Mutating a nanobody against a polymerase beta nucleotidyltransferase domain

The target is a polymerase beta nucleotidyltransferase domain-containing protein from the bacterial candidate phyla. The site spans helices, loops and a little strand, and mixes hydrophobic with charged side chains.

Target sequence: MSKADVKKIVKKYAKNLHKSDFPFSAIYLFGSHVTGKARKWSDIDVAVISNKLKGNKEKNILRLWQLRRDIDTRIEPLGFTVREFQNDEDPMVYEIRKTGIRIM

Starting binder, a 120-residue nanobody (VHH): QLQLVESGGGLVQPGGSLRLSCEASGFTVEDYLMAWYRQAPGKQRELVAFIRTGDMTHYADSVKGRFTISRDNAKNTVYLQMNSLRPEDTAIYYCAKSKDKYYPLGMGYWGKGTPVTVSS

Co-folded model of the target and the binder:
Amino acid sequence: MSKADVKKIVKKYAKNLHKSDFPFSAIYLFGSHVTGKARKWSDIDVAVISNKLKGNKEKNILRLWQLRRDIDTRIEPLGFTVREFQNDEDPMVYEIRKTGIRIM
Amino acid sequence: QLQLVESGGGLVQPGGSLRLSCEASGFTVEDYLMAWYRQAPGKQRELVAFIRTGDMTHYADSVKGRFTISRDNAKNTVYLQMNSLRPEDTAIYYCAKSKDKYYPLGMGYWGKGTPVTVSS
């Protein structure tokens, strides 16, 4: 699967979040599909930056997982609030900011 | 009961090598993001390297090419191989574990640290 194909899948996911009243400030692709280490069945790592996660975070994380189901089940969403995404000491924030591709 | 026990620190001359170990109990290191941080006197703690699911590794620019993070799942242990050590690598090195399995909501657990001194 090409990087362009993966970006198209992530754009469809972003549109589905929008249609489902899940607001976001940004969406990033990261992980193996960005670094070139992806295998055929590799997960599609997606970071969703959204202040909706200030509320019930567990429920909203579950919602992100539910909303991938009609798009691609390889999508693995990570959720951060805007403030959380500013913390460079968090390893996942560091990885996403350093190597991720902003899709939305 | 969760534990992280660091070892392998010490005094070494510039250009030397050390291997730090972080033996974990109470959880499986393969399932979590595991990281090494360091803190020099008078400085803020900084991320050095981390390893996560799929053996994906990342390094701070200051250590890239000199340090290697790895893990041994059978021993439930994470390593930091430090080569070509410099005086600026002098710090207390901490092993850390993410709070959650597949979704790091920040680092949840920290070891007590192991000191590393690089001096002639």

Numbering runs sequentially along each chain, not by an antibody scheme. All structures and binding changes here are computed predictions, with nothing measured in the lab. Each mutant is made from the best design so far, called the parent, and compared with it. Mutations are always in the binder.

1. Tyr103Val puts a small, branched side chain in place of a CDR3 aromatic. The starting parent cannot be placed reliably on the target, so its contacts are unknown. Predicted binding after Tyr103Val deteriorates. The mutant has no dependable pose either, leaving no contacts to explain the loss.

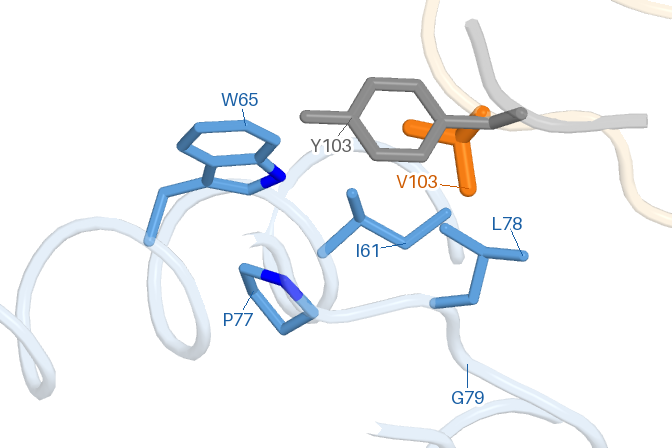
Tyr103Val, with the old side chain gray, the new one orange and target residues, including Ile61, Trp65 and Leu78, blue. Only one of the repeated predictions is pictured each time, with dashes for its possible hydrogen bonds; the discussion ignores those that don't recur across predictions.

2. Tyr103Glu puts a negative charge at the same position. With it, the modelled association with the target seems to deteriorate. The placement stays uncertain, so no particular charge repulsion can be blamed.

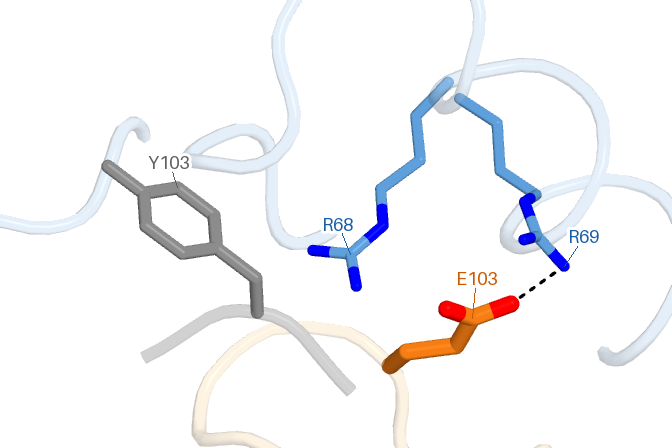
Tyr103Glu with target Arg68 and Arg69, the old binder laid onto the new pose.

3. Tyr103Leu offers a hydrophobic side chain larger than valine. Carrying it, the binder is expected to attach less firmly. There is still no trustworthy pose, but hydrophobicity alone apparently cannot replace this tyrosine.

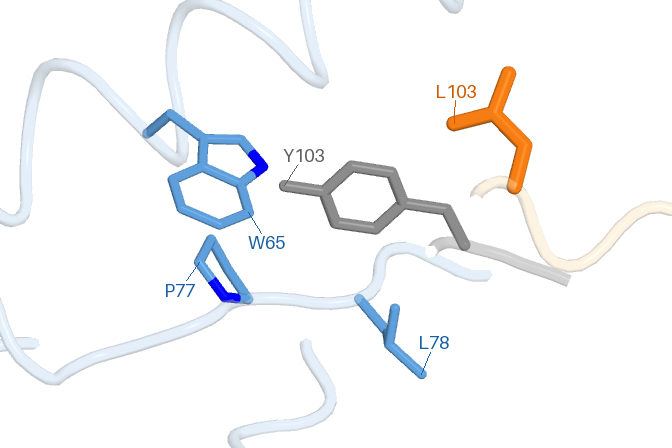
Tyr103Leu with target Trp65, Pro77 and Leu78.

4. Arg52Asn + Tyr103Phe removes a positive charge from CDR2 and the hydroxyl from the CDR3 tyrosine. Computed binding after this pair deteriorates. The complex remains unresolved, and either mutation could be responsible.

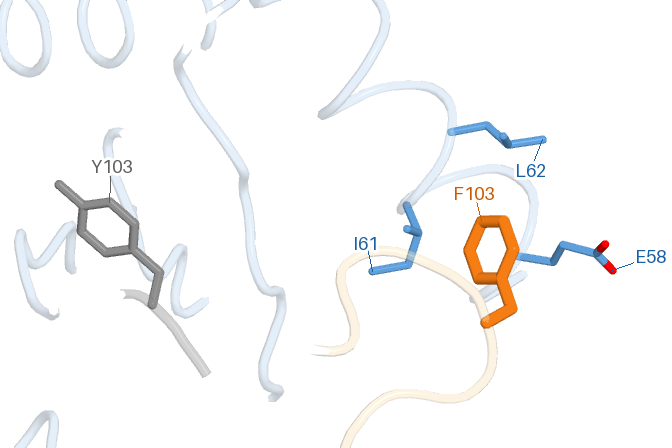
Tyr103Phe with target Glu58, Ile61 and Leu62, the old binder laid onto the new pose.

5. Met107Trp exchanges a flexible CDR3 side chain for a bulky double ring. With it, the predicted association seems to weaken. Size may be the problem, though there is no reliable geometry to check that against.

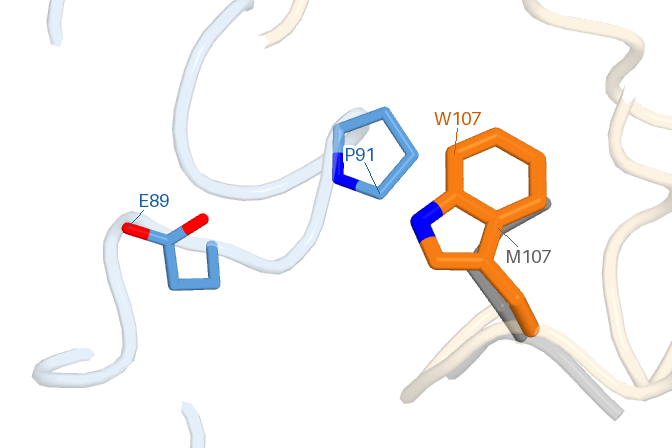
Met107Trp with target Glu89 and Pro91.

6. Gly106Ser adds a small polar side chain to CDR3. Carrying it, the binder is predicted to attach less firmly. The pose is again uncertain, but glycine allows backbone angles that serine disfavors, and the loop may need them.

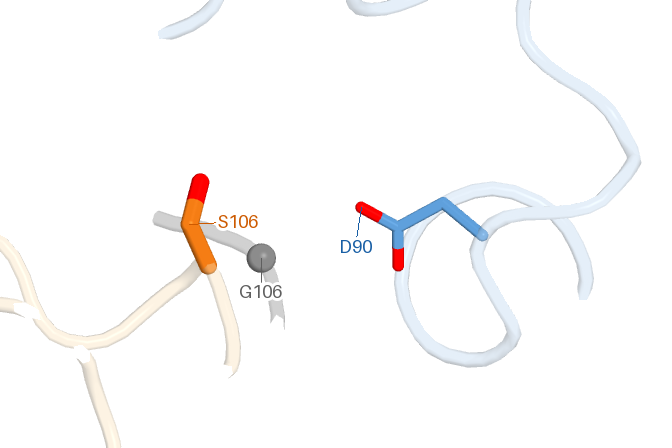
Gly106Ser with target Asp90.

7. Gly106Ser + Met107Trp combines the previous two mutations. Modelled binding deteriorates, and no clear pose emerges. Each is unfavorable alone, and neither rescues the other.

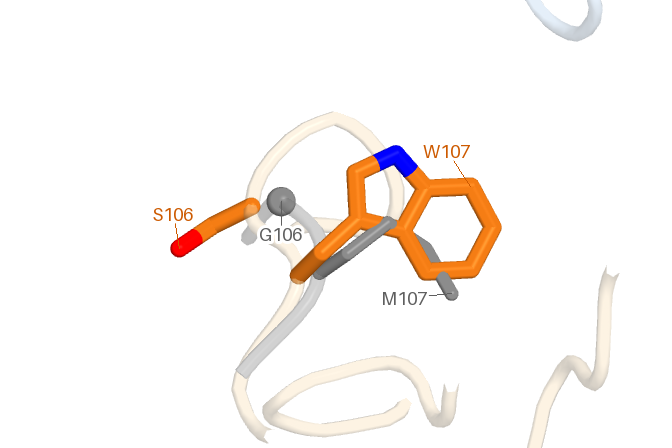
Gly106Ser + Met107Trp, the old binder laid onto the new pose, with no target residue near enough to draw.

8. His58Val replaces a polar CDR2 ring, whose contacts are unknown, with a compact hydrophobic group. With it, the predicted association seems to improve, and this mutant becomes the parent. The binder now has a defined pose, with Val58 against target Tyr94 and Glu95. Valine probably suits the aromatic ring and the nonpolar stem of the glutamate better than histidine does.

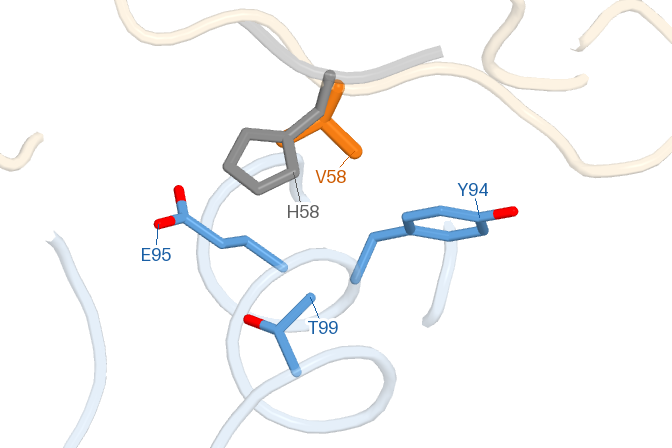
His58Val with target Tyr94, Glu95 and Thr99.

9. Arg52Asp + Met56Lys alters two CDR2 residues. In the parent, Arg52 lies against target Met92 and forms a salt bridge with target Glu95, while Met56 contacts target Gly31. Carrying both mutations, the binder is expected to attach far less firmly. The defined pose is lost. Swapping the partner of Glu95 for another acid is a plausible cause, although the lysine may contribute.

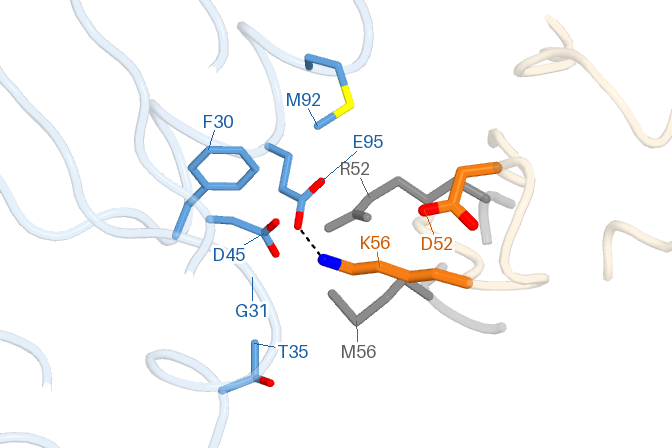
Arg52Asp + Met56Lys with target residues including Gly31, Met92 and Glu95.

10. Met56Ile shortens and branches the side chain that meets target Gly31. Predicted binding remains comparable, and the parent keeps methionine. Ile56 only grazes target Glu95, which suggests that the Gly31 contact contributes little.

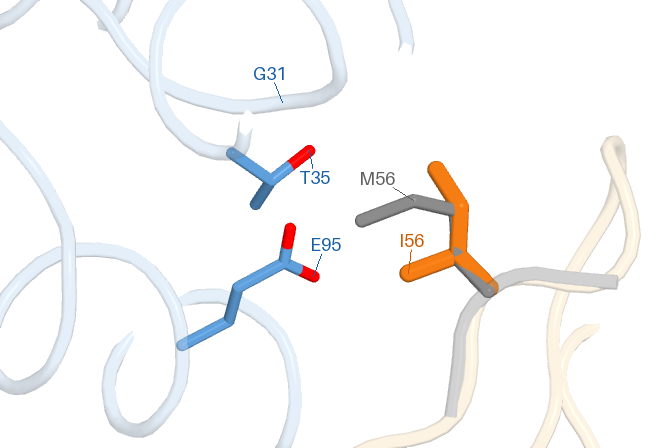
Met56Ile with target Gly31, Thr35 and Glu95.

11. Leu33Arg + Phe50Tyr changes CDR1 Leu33, which rests on target Pro91 and Met92, and CDR2 Phe50, which meets target Pro91 and Glu95. With this pair, the modelled association seems to deteriorate. The placement becomes unreliable. Both mutations add polarity around a hydrophobic patch, a likely cost, but their effects cannot be separated.

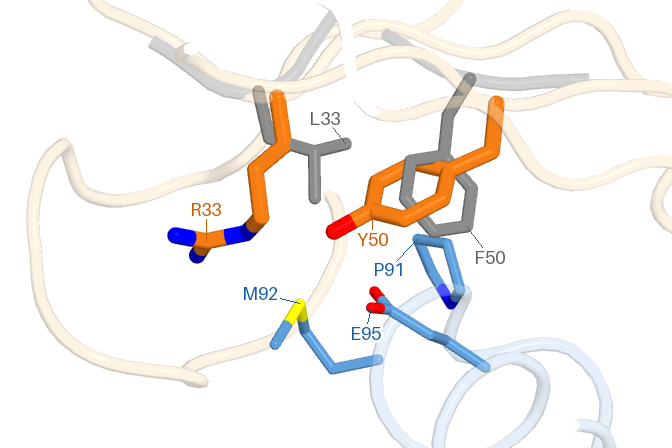
Leu33Arg + Phe50Tyr with target Pro91, Met92 and Glu95.

12. Leu33Tyr + Leu105Val enlarges the residue on target Pro91 and Met92 and shortens a CDR3 leucine touching target Phe80. Carrying these, the binder is predicted to attach far less firmly. No dependable pose remains. Crowding at position 33 or lost reach at 105 could account for it.

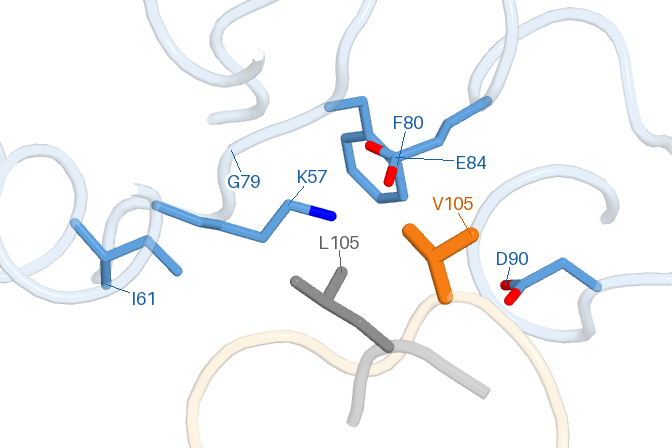
Leu105Val with target residues including Lys57, Ile61 and Phe80.

13. Leu105Ala + Met107Trp trims the leucine on target Phe80 and enlarges the methionine on target Pro91. Computed binding deteriorates sharply, and the contacts can no longer be assigned. Tryptophan is already unfavorable in the starting design, so alanine cannot be assumed to cause the whole loss.

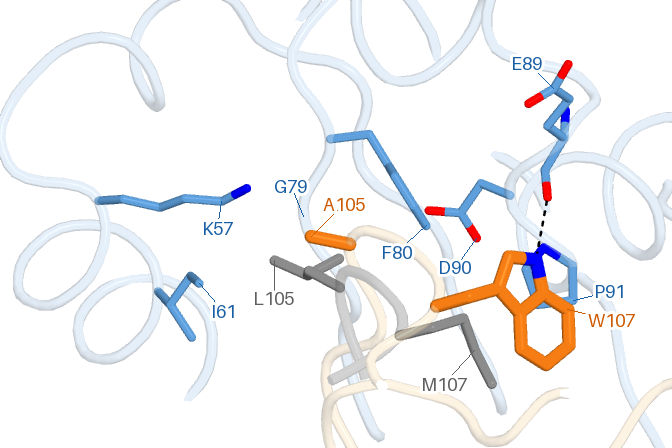
Leu105Ala + Met107Trp with target residues including Phe80, Asp90 and Pro91.

14. Gly106Ser + Gly108Asp replaces two CDR3 glycines. Gly106 has a backbone hydrogen bond to target Asp90, while Gly108 has no consistent partner. With both replaced, the predicted association seems to deteriorate greatly. The pose becomes uncertain, perhaps because the loop changes shape or the added charge disfavors an acidic surface.

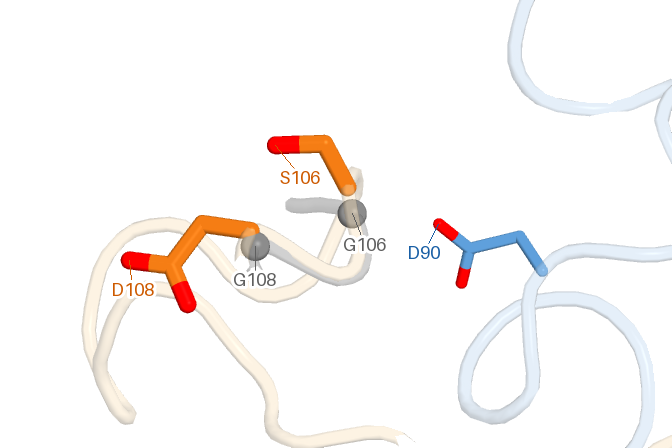
Gly106Ser + Gly108Asp with target Asp90.

15. Met107Asn substitutes a short amide for the side chain resting on target Pro91. Carrying it, the binder is expected to attach far less firmly, and it loses its defined placement. Taken with the tryptophan result, this suggests that the position needs a hydrophobic side chain of moderate size.

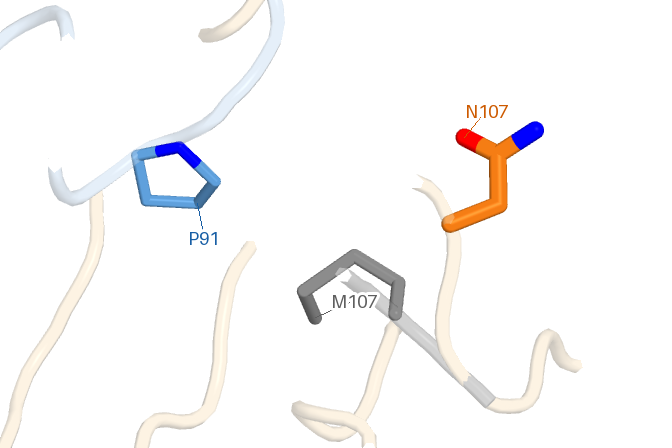
Met107Asn with target Pro91.

16. Arg52Gln + Val58Trp neutralizes the arginine that contacts target Met92 and pairs with Glu95, and enlarges the valine on target Tyr94 and Glu95. Modelled binding deteriorates steeply, leaving no reliable pose. Glutamine cannot form the salt bridge and tryptophan may not fit, but neither is tested alone.

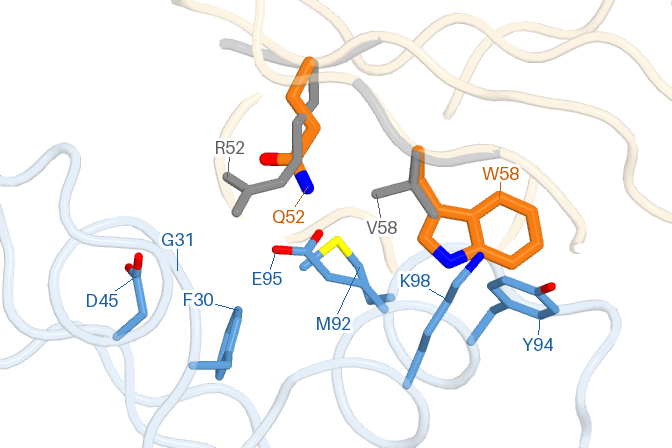
Arg52Gln + Val58Trp laid onto the parent's pose, with target residues including Met92, Tyr94 and Glu95.

17. Tyr102Lys + Pro104Asp introduces two charges into CDR3. Tyr102 has no lasting target contact, and Pro104 only brushes target Asp90 and Met92. With this pair, the predicted association seems to improve greatly, and both mutations join the parent. Lys102 lightly touches target Trp65 and Leu78. Asp104 makes a backbone hydrogen bond to target Lys57 and sits against target Ile61, while the binder's unchanged Tyr103 gains a hydrogen bond to target Asp90. Removing proline's backbone constraint may let the loop settle differently, though the credit belongs to the pair.

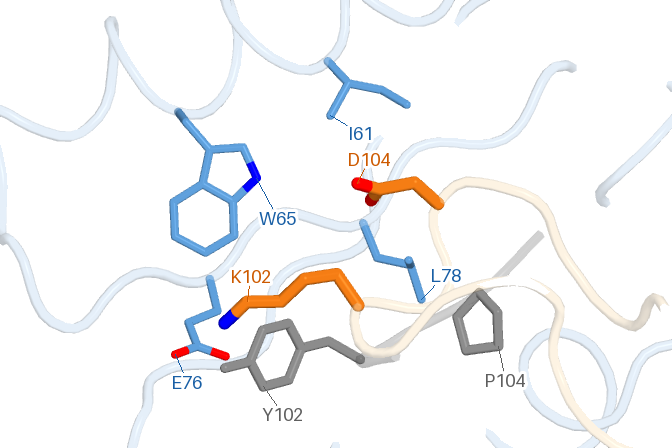
Tyr102Lys + Pro104Asp with target Ile61, Trp65, Glu76 and Leu78, the old binder laid onto the new pose.

18. Leu105Phe replaces a leucine that, in this parent, has no persistent target contact. Carrying it, the binder is predicted to attach more firmly, and the mutant becomes the parent. Phe105 lies against target Lys57 and Glu58. The larger, flat ring probably reaches the methylene groups of these charged residues, which offer useful nonpolar surface.

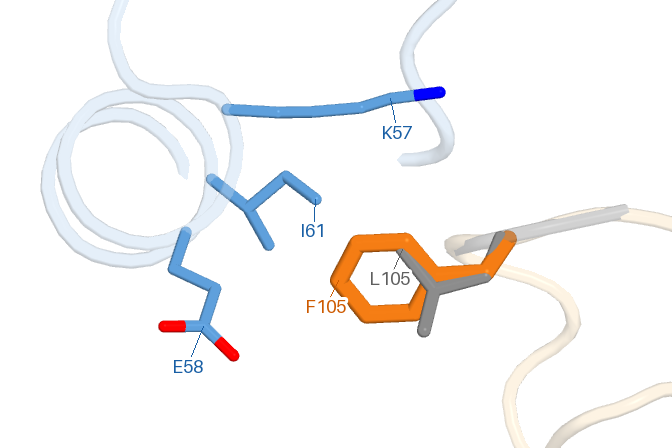
Leu105Phe with target Lys57, Glu58 and Ile61.

19. Lys102Ile + Met107Tyr changes the lysine now resting on target Trp65 and the methionine on target Pro91. Computed binding deteriorates severely, and the pose is no longer dependable. Tyrosine may be too bulky at 107, as tryptophan appears to be, but losing the lysine could also matter.

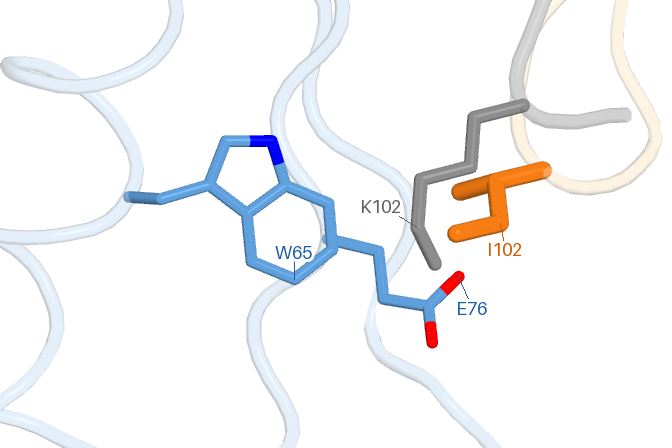
Lys102Ile with target Trp65 and Glu76.

The best design overall is mutant 18, carrying His58Val + Tyr102Lys + Pro104Asp + Leu105Phe. Its interface is confidently modelled, and its predicted binding is far better than that of the start.

Final sequence: QLQLVESGGGLVQPGGSLRLSCEASGFTVEDYLMAWYRQAPGKQRELVAFIRTGDMTVYADSVKGRFTISRDNAKNTVYLQMNSLRPEDTAIYYCAKSKDKKYDFGMGYWGKGTPVTVSS

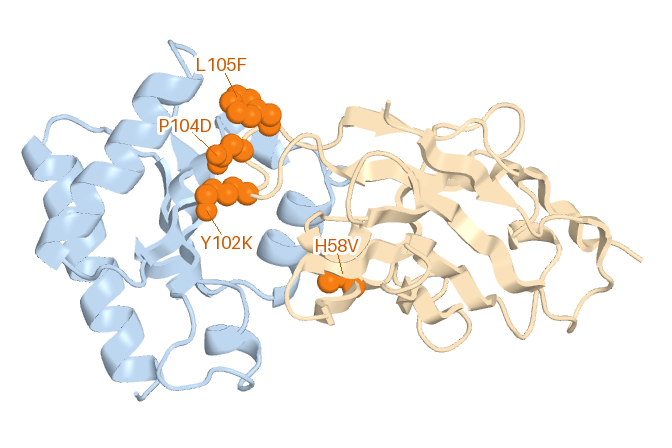
The whole final complex, target pale blue and binder pale orange, with side chains that differ from the start as orange spheres.

The predictions favor a hydrophobic cover over target Pro91 and Met92. Binder Leu33, Phe50, Met107 and framework Leu47 surround the proline, while Leu33, Arg52 and Tyr103 meet the methionine. Beside them, a compact valine at binder position 58 suits target Tyr94 and Glu95.

Around that patch, the favored design supplies polar partners. Binder Arg52 and Asp61 form salt bridges with target Glu95 and Lys98, respectively. Binder Tyr103 hydrogen-bonds to target Asp90, and framework Tyr37 and Leu47 make hydrogen bonds involving backbone atoms with target Glu89. The predictions also favor a CDR3 that reaches the helical surface at target Lys57, Glu58, Ile61 and Trp65, using Lys102 and Asp104 together and an aromatic ring at 105.

The clearest things to avoid, as modelled, are swapping binder Tyr103 for an aliphatic or acidic residue, putting serine at 106, and making position 107 short and polar or very bulky. Removing the charge at 52, enlarging 33 or 58, and shrinking 105 also look unfavorable, though that evidence comes only from paired mutations. Position 56 appears more forgiving, accepting either methionine or isoleucine.